# Reading a nanobody interface with the protease Prp

The target was the ribosomal processing cysteine protease Prp from Vallitalea.

Target sequence: MIAVNVFTSNEIINGFELSGHAGYSEYGKDIVCAALSVLTINAINSIENFTDDLYDCSTDEQIGYMSFKILDKVSDESHLLLKSMILGIESMIEEYGSDYITLDIKEV

Starting nanobody, numbered sequentially rather than by an antibody scheme: EVQLVESGGGVVQPGRSLRLSCAASGFLIMVHRMHWVRQAPGKGLEWIGNIGDDGNTDYNPSLKSLVTISRDDSTNTLYLQMNSLRAEDTAIYYCARPAISDLSGELAYWGKGTLVTVSS

Computed backbone of the complex, before any changes:
């Protein structure tokens, strides 16, 4: 089970975190973990390459943790990229079921 | 598991106002266009309106002056404000959305509904 928490301030996404482990490799779990990794990495890379937003990204592979946070104002471009990432994650949950990923929103 | 839970229904007197809520779980309303639909006793479904992820609303023209849809993305909650209620507004009220993969726009995820009865 991987938990995805999306952080908002004044209805604007300013970050997200992933926590937990996919567990043992079973057919379907590897596909979900790979797709989640591609979606999150692509969003972060796109923000870096296409916007001037300052961000912080931290990982701890031993506990299966990653966080991403935009440090100041969130550009319209970054906001759209993060919404696109969320829609992709939800599309995966619709396709493969909710046994592997949970998705929640938190106001900060 | 996608869930939608409507609340706020009950018996109200004609001319009064009522606000319904729809609590969503298992998905984030912030990336979706969300809908309200109602069904009066013995009648078919009547679309009330929707609200986009950007806050833009679209309403059934016959109801536009009576209703306002709003959203609170931070609490994952959709709202329906109804004013100047009449007996013909008696119905079960549902919130709903389409499946992401379904390009037809057909509503796929529904709540169980909340009953509003307008009676003197």
């Amino acid at each position: 089970m991987i938990a995805v928490n999306v952080f908002t301030s004044n209805e604007i996404i300013n970050g997200f975190e992933l926590s937990g482990h996919a567990g043992y490799s079973e057919y379907g779990k590897d596909i979900v973990c790979a797709a989640l990794s591609v979606l999150t990495i692509n969003a972060i890379n796109s923000i870096e390459n296409f916007t001037d937003d300052l961000y912080d990204c931290s990982t701890d592979e031993q506990i299966g943790y990653m966080s991403f946070k935009i440090l100041d104002k969130v550009s319209d471009e970054s906001h759209l990229l993060l919404k696109s990432m969320i829609l992709g994650i939800e599309s995966m949950i619709e396709e493969y079921g909710s046994d592997y990923i949970t998705l929640d929103i938190k106001e900060v | 598991e996608v869930q939608l839970v409507e609340s706020g229904g009950g018996v109200v007197q004609p001319g009064r106002s009522l606000r319904l809520s729809c609590a969503a779980s298992g998905f984030l309303i912030m990336v979706h266009r969300m809908h309200w639909v109602r069904q009066a006793p013995g009648k078919g479904l009547e679309w009330i309106g929707n609200i986009g992820d950007d806050g833009n609303t679209d309403y059934n023209p016959s109801l536009k002056s009576l209703v306002t849809i709003s959203r609170d993305d931070s609490t994952n909650t959709l709202y329906l404000q109804m004013n100047s209620l009449r007996a013909e507004d008696t119905a079960i009220y549902y919130c709903a959305r389409p499946a992401i993969s379904d390009l037809s726009g057909e509503l796929a995820y529904w709540g169980k509904g909340t009953l509003v009865t307008v009676s003197s």

All structures and binding outcomes described here were computed from models of the complex, not measured.

## CDR3 and CDR1 along the target's helical face

The first trial changed arginine 97 to serine in the binder's CDR3, and the swap was predicted to be strongly deleterious. Arg97 had formed a salt bridge with the target's Glu94, whereas the serine variant could not be placed reliably on the target. A short, neutral side chain probably could not replace a long, positive one beside this acidic surface.

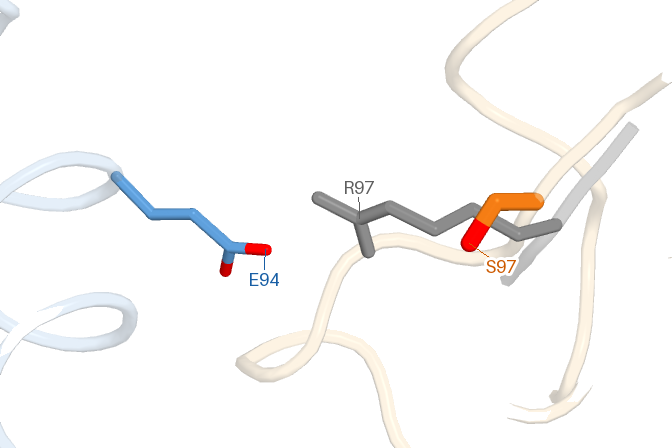
Arginine 97 to serine, with the old side chain in gray, the new one in orange and the target's Glu94 in blue. Each close-up shows one of several predicted models, with close polar atoms joined by dashes; only those that persist from model to model count as bonds in the text.

In CDR1, phenylalanine 27 to tyrosine was predicted to be neutral. Either ring only grazed the target's Glu90. The binder's Ser101 and Tyr109 gained hydrogen bonds to the target's Glu94, but these brought no clear advantage, and the starting design remained the parent sequence.

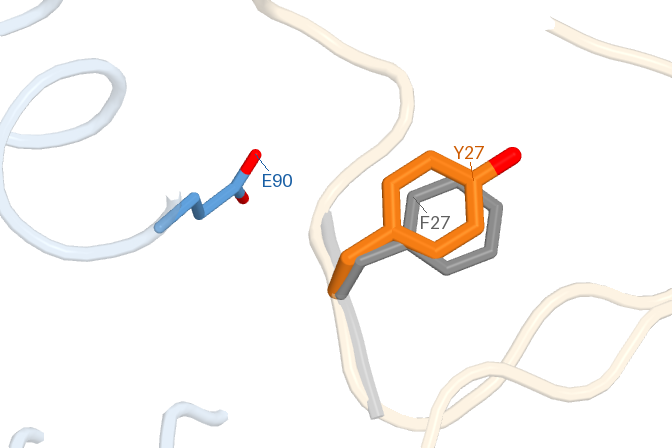
Phenylalanine 27 to tyrosine, beside the target's Glu90.

Changing isoleucine 100 to tyrosine in CDR3 decreased predicted affinity sharply. Ile100 had rested against the target's Leu87, Glu90, Ser91 and Glu94, with a backbone hydrogen bond to Glu94. The tyrosine variant gave no dependable binding arrangement, suggesting that a large ring fitted poorly where a compact, branched side chain had been.

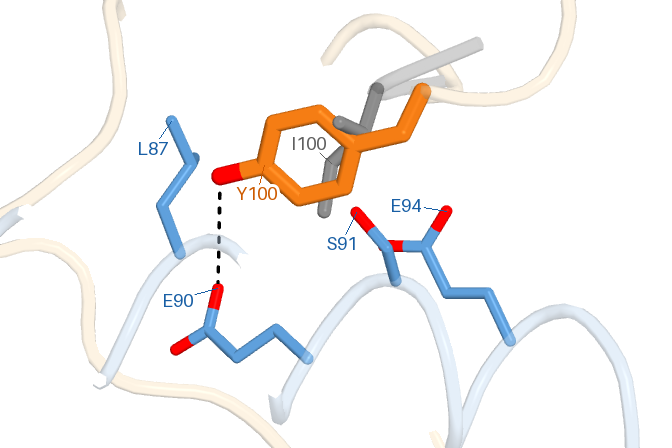
Isoleucine 100 to tyrosine, with the target's Leu87, Glu90, Ser91 and Glu94.

At the same position, isoleucine 100 to arginine was predicted to be strongly deleterious. Arg100 still touched the target's Leu87 and formed a salt bridge with Glu90, but the rest of the packing and the backbone hydrogen bond disappeared. A complementary charge apparently could not make up for the close fit of isoleucine.

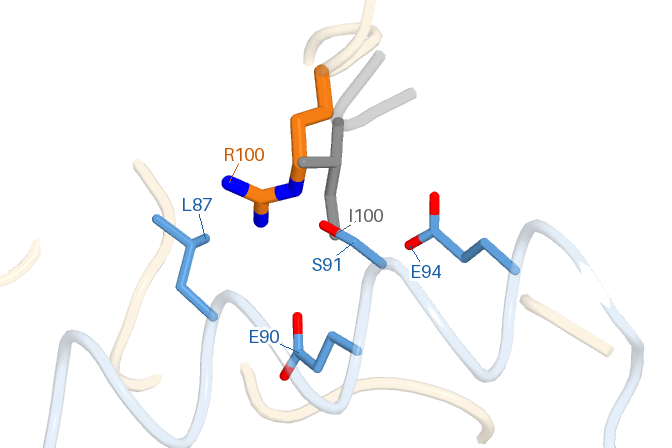
Isoleucine 100 to arginine, with the target's Leu87, Glu90, Ser91 and Glu94.

The next trial took valine 31 to phenylalanine in CDR1, and predicted affinity decreased steeply. Val31 had nestled against the target's Lys83 and Ile86. With phenylalanine, the binder's position became uncertain. The ring may have been too large for the space against the helix, since added hydrophobic bulk helps only where there is room for it.

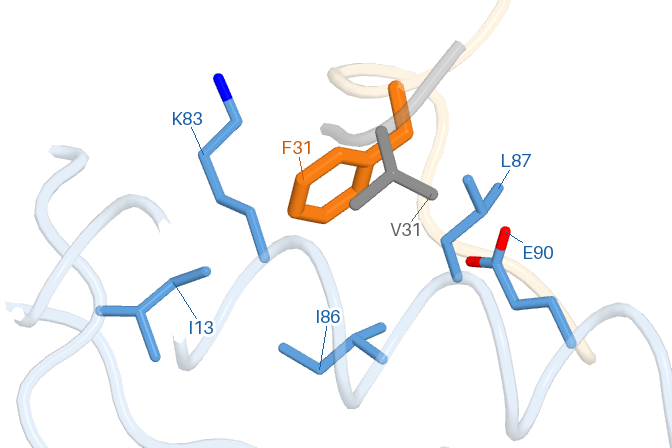
Valine 31 to phenylalanine, among the target's Ile13, Lys83, Ile86, Leu87 and Glu90.

Back in CDR3, tyrosine 109 to asparagine was predicted to be deleterious. The tyrosine had leaned on the target's Glu94, while the shorter asparagine made no consistent contact. The binder's Ile100 also lost its backbone hydrogen bond to Glu94, so the ring may have helped hold this region together. A new contact between the binder's Met30 and the target's Thr8 did not compensate.

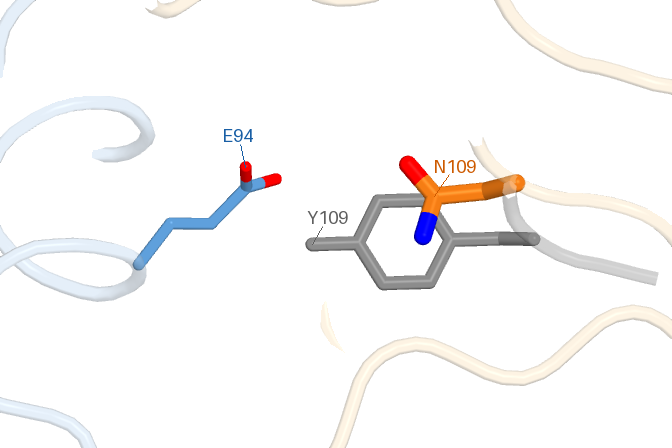
Tyrosine 109 to asparagine, beside the target's Glu94.

## CDR1 between the target's Glu90 and its strands

Swapping phenylalanine 27 to serine in CDR1 was predicted to be beneficial. Where the ring had only brushed the target's Glu90, the serine formed a hydrogen bond to it. Elsewhere on the binder, Arg97 moved its salt bridge from the target's Glu94 to Glu90, Val31 reached the target's Leu87, and Ser101 gained a backbone hydrogen bond to Glu94. A small polar residue may have let both loops settle more closely around the helix. This variant became the parent sequence.

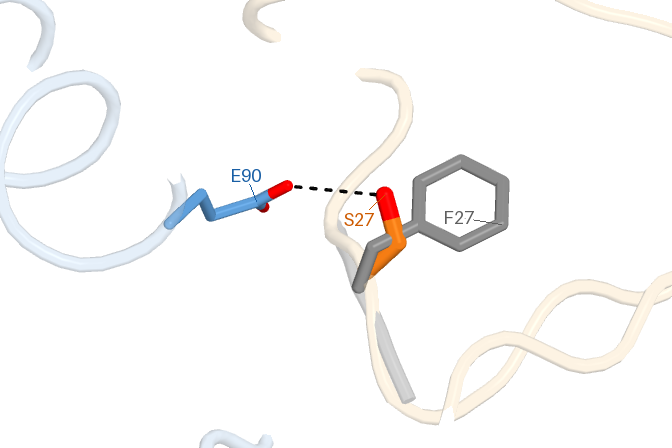
Phenylalanine 27 to serine, beside the target's Glu90.

One position along, leucine 28 to lysine brought a large decrease in predicted affinity. Leu28 had sat among the target's Val6, Ile86, Leu103 and Ile105, a hydrophobic patch where helix meets strands, and its backbone had hydrogen-bonded to Glu90. No convincing complex emerged with lysine, probably because burying a charge among nonpolar side chains is costly.

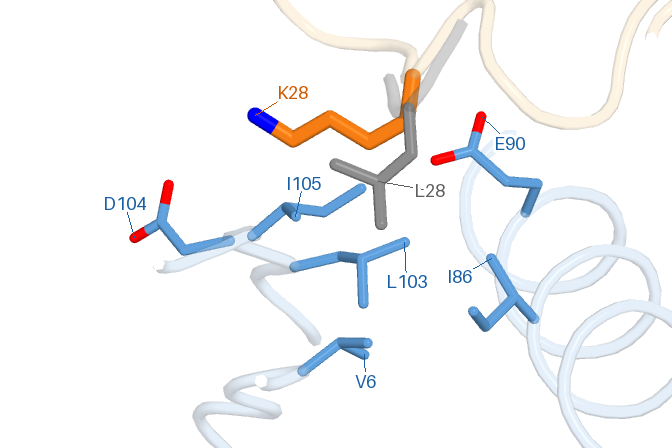
Leucine 28 to lysine, with the target's Val6, Ile86, Glu90, Leu103, Asp104 and Ile105.

The swap of serine 27 to aspartate was predicted to be deleterious. It replaced the hydrogen bond to the target's Glu90 with a negative charge close to that same carboxylate. The binder also lost the salt bridge from Arg97 to Glu90 and a hydrogen bond from Ser101 to the target's Glu94. Repulsion seems to have unsettled the neighboring polar contacts.

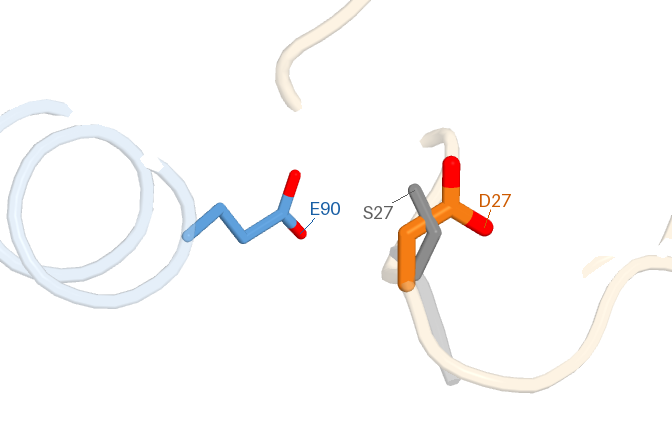
Serine 27 to aspartate, beside the target's Glu90.

When a trial changed leucine 28 to aspartate, predicted affinity decreased greatly. Leucine had fitted against the target's hydrophobic patch, but the aspartate variant could not be positioned with confidence. Both a positive and a negative residue had now fared badly here, which pointed to a need for nonpolar packing.

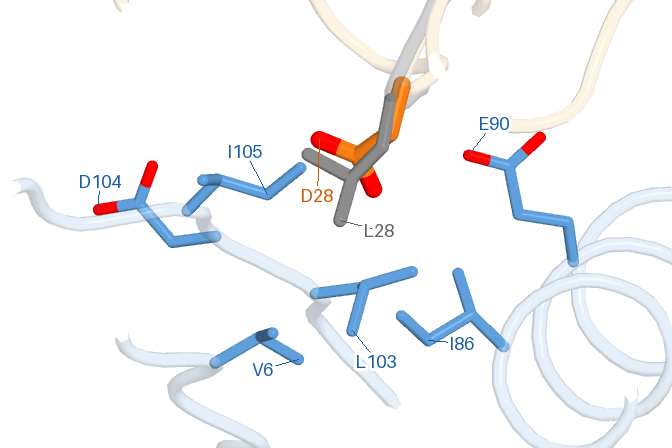
Leucine 28 to aspartate, with the target's Val6, Ile86, Glu90, Leu103, Asp104 and Ile105.

## CDR3 beside the target's Glu90, Ser91 and Glu94

In CDR3, serine 101 to asparagine increased predicted affinity. Ser101 had hydrogen-bonded to the target's Glu94 through both backbone and side chain. Asn101 kept those interactions, added hydrogen bonds to the side chain and backbone of the target's Ser91, and lay snugly against both residues. The longer amide, able to donate and accept hydrogen bonds, apparently spanned a gap that serine could not. The swap joined Ser27 in the parent sequence.

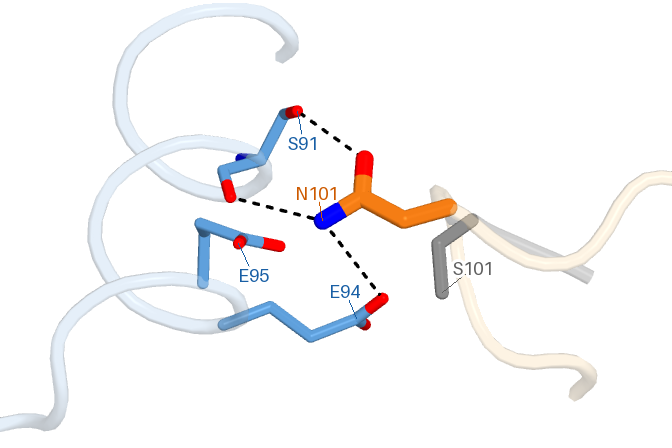
Serine 101 to asparagine, with the target's Ser91, Glu94 and Glu95.

Changing arginine 97 to tyrosine in the same loop was predicted to be deleterious. The salt bridge to the target's Glu90 vanished, and Tyr97 found no stable partner on the target. The binder's His32 lost its hydrogen bond and packing with Glu90, while its Val31 traded contact with the target's Lys83 for Glu90. Together with the serine trial, this suggested that position 97 needed arginine's charge and reach, and that bulk alone was insufficient.

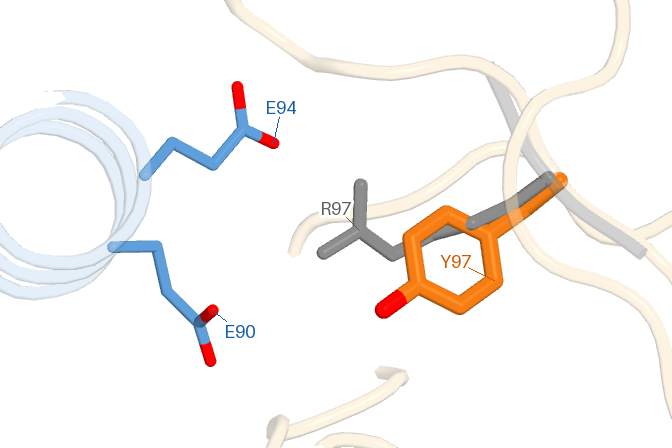
Arginine 97 to tyrosine, with the target's Glu90 and Glu94.

## The helix and its flanks

In CDR1, valine 31 to glutamate was predicted to be strongly deleterious. Val31 had been tucked against the target's Lys83, Ile86 and Leu87, and the glutamate variant yielded no trustworthy placement. Although a lysine was nearby, the carboxylate would probably have faced mostly nonpolar surface. This result and the phenylalanine trial implied a site suited to a small hydrophobic residue.

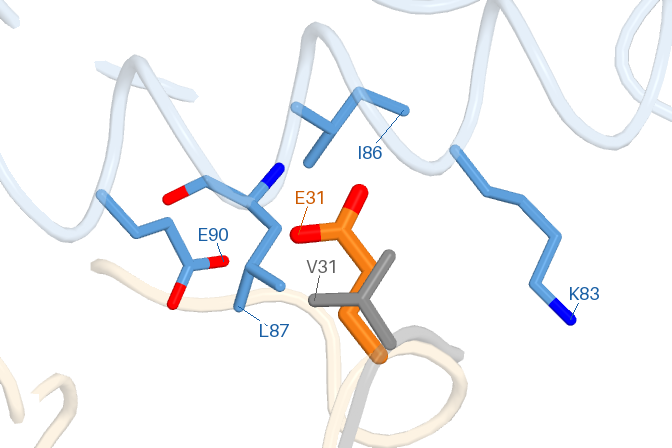
Valine 31 to glutamate, with the variant laid onto the parent sequence's pose beside the target's Lys83, Ile86, Leu87 and Glu90.

With serine 27 to lysine, predicted affinity decreased markedly. Lys27 only skimmed the target's Glu90 and Ile93, offering no salt bridge in place of serine's hydrogen bond. The binder's Arg97 lost its own bridge to Glu90, and its Leu28 and Asn101 lost packing against the target's Asp104 and Ser91, respectively. Of the residues tried at position 27, only serine seemed to combine the size and chemistry that suited this spot.

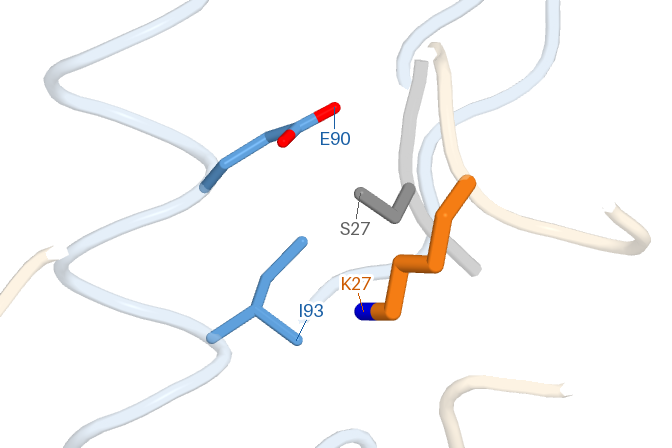
Serine 27 to lysine, with the target's Glu90 and Ile93.

The CDR3 swap of asparagine 101 to phenylalanine was predicted to be highly deleterious. The ring still touched the target's Ser91, but this position's hydrogen bonds to Ser91 and Glu94 were gone, as was the one from the binder's Tyr109 to Glu94. The binder's Arg97 gained a salt bridge to Glu94, and its framework Ser74 gained contacts with the target's Thr8 and Glu107. These gains apparently mattered less than the polar network around the amide.

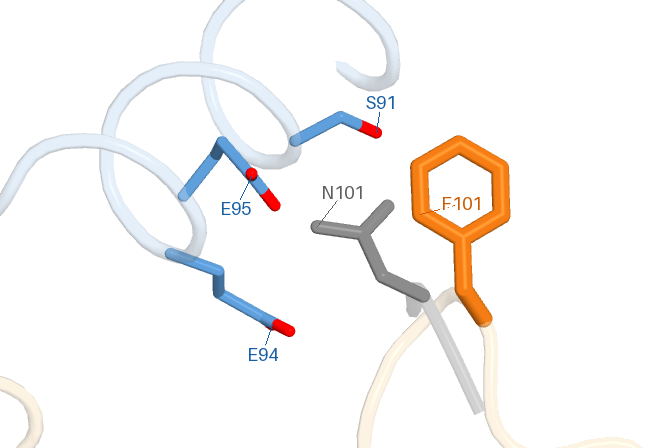
Asparagine 101 to phenylalanine, with the target's Ser91, Glu94 and Glu95.

Changing methionine 30 to tryptophan in CDR1 caused a large decrease in predicted affinity. Met30 had touched the target's Ile13, and Trp30 reached His79 and Lys83 as well. However, the binder's Leu28 lost contact with the target's Leu103 and Asp104, and its framework Glu1 lost a backbone hydrogen bond to the target's Ser98. The bulky ring may have won local contacts by shifting the binder away from more valuable ones.

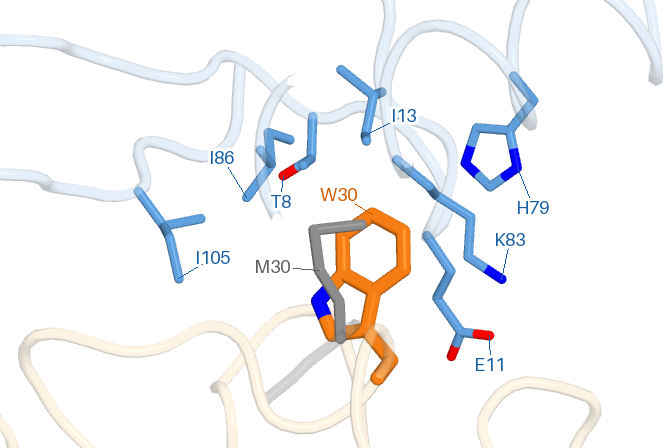
Methionine 30 to tryptophan, with target residues including Ile13, His79 and Lys83.

## The interface as a whole

The best design carried two swaps, phenylalanine 27 to serine and serine 101 to asparagine. Its predicted affinity was far higher than that of the starting nanobody, although the interface was modelled with only moderate confidence.

Final sequence: EVQLVESGGGVVQPGRSLRLSCAASGSLIMVHRMHWVRQAPGKGLEWIGNIGDDGNTDYNPSLKSLVTISRDDSTNTLYLQMNSLRAEDTAIYYCARPAINDLSGELAYWGKGTLVTVSS

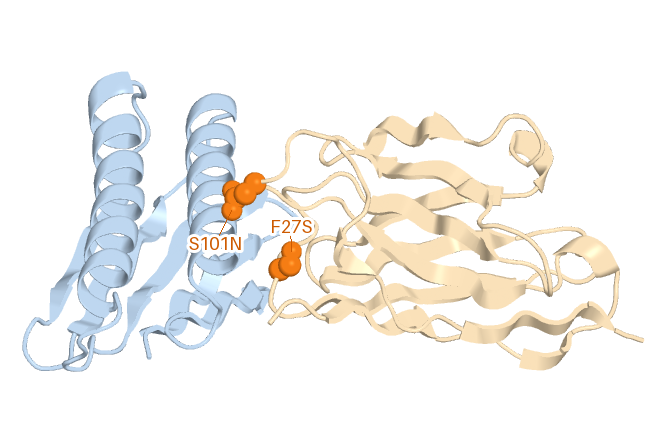
The final complex, with the target in pale blue, the binder in pale orange and the side chains that differ from the start as orange spheres.

The predictions favored a binder with closely fitting aliphatic side chains: Leu28 in the target's hydrophobic patch of Val6, Ile86, Leu103 and Ile105, and Val31 and Ile100 against the helix. Flexible Met30 was preferred to tryptophan beside the target's Ile13. Around these contacts, they favored polar partners of suitable reach. The binder's small, neutral Ser27, its His32 and its positive Arg97 met the target's Glu90, the amide of its Asn101 linked the target's Ser91 and Glu94, and its aromatic Tyr109 also engaged Glu94.

The changes to avoid in the binder were charged residues at positions 27, 28, 31 and 100, large rings at 30, 31, 100 and 101, and the loss of Arg97 or Tyr109. Even on this acidic helix, the predictions favored preserving fit and hydrogen bonds over adding positive charge.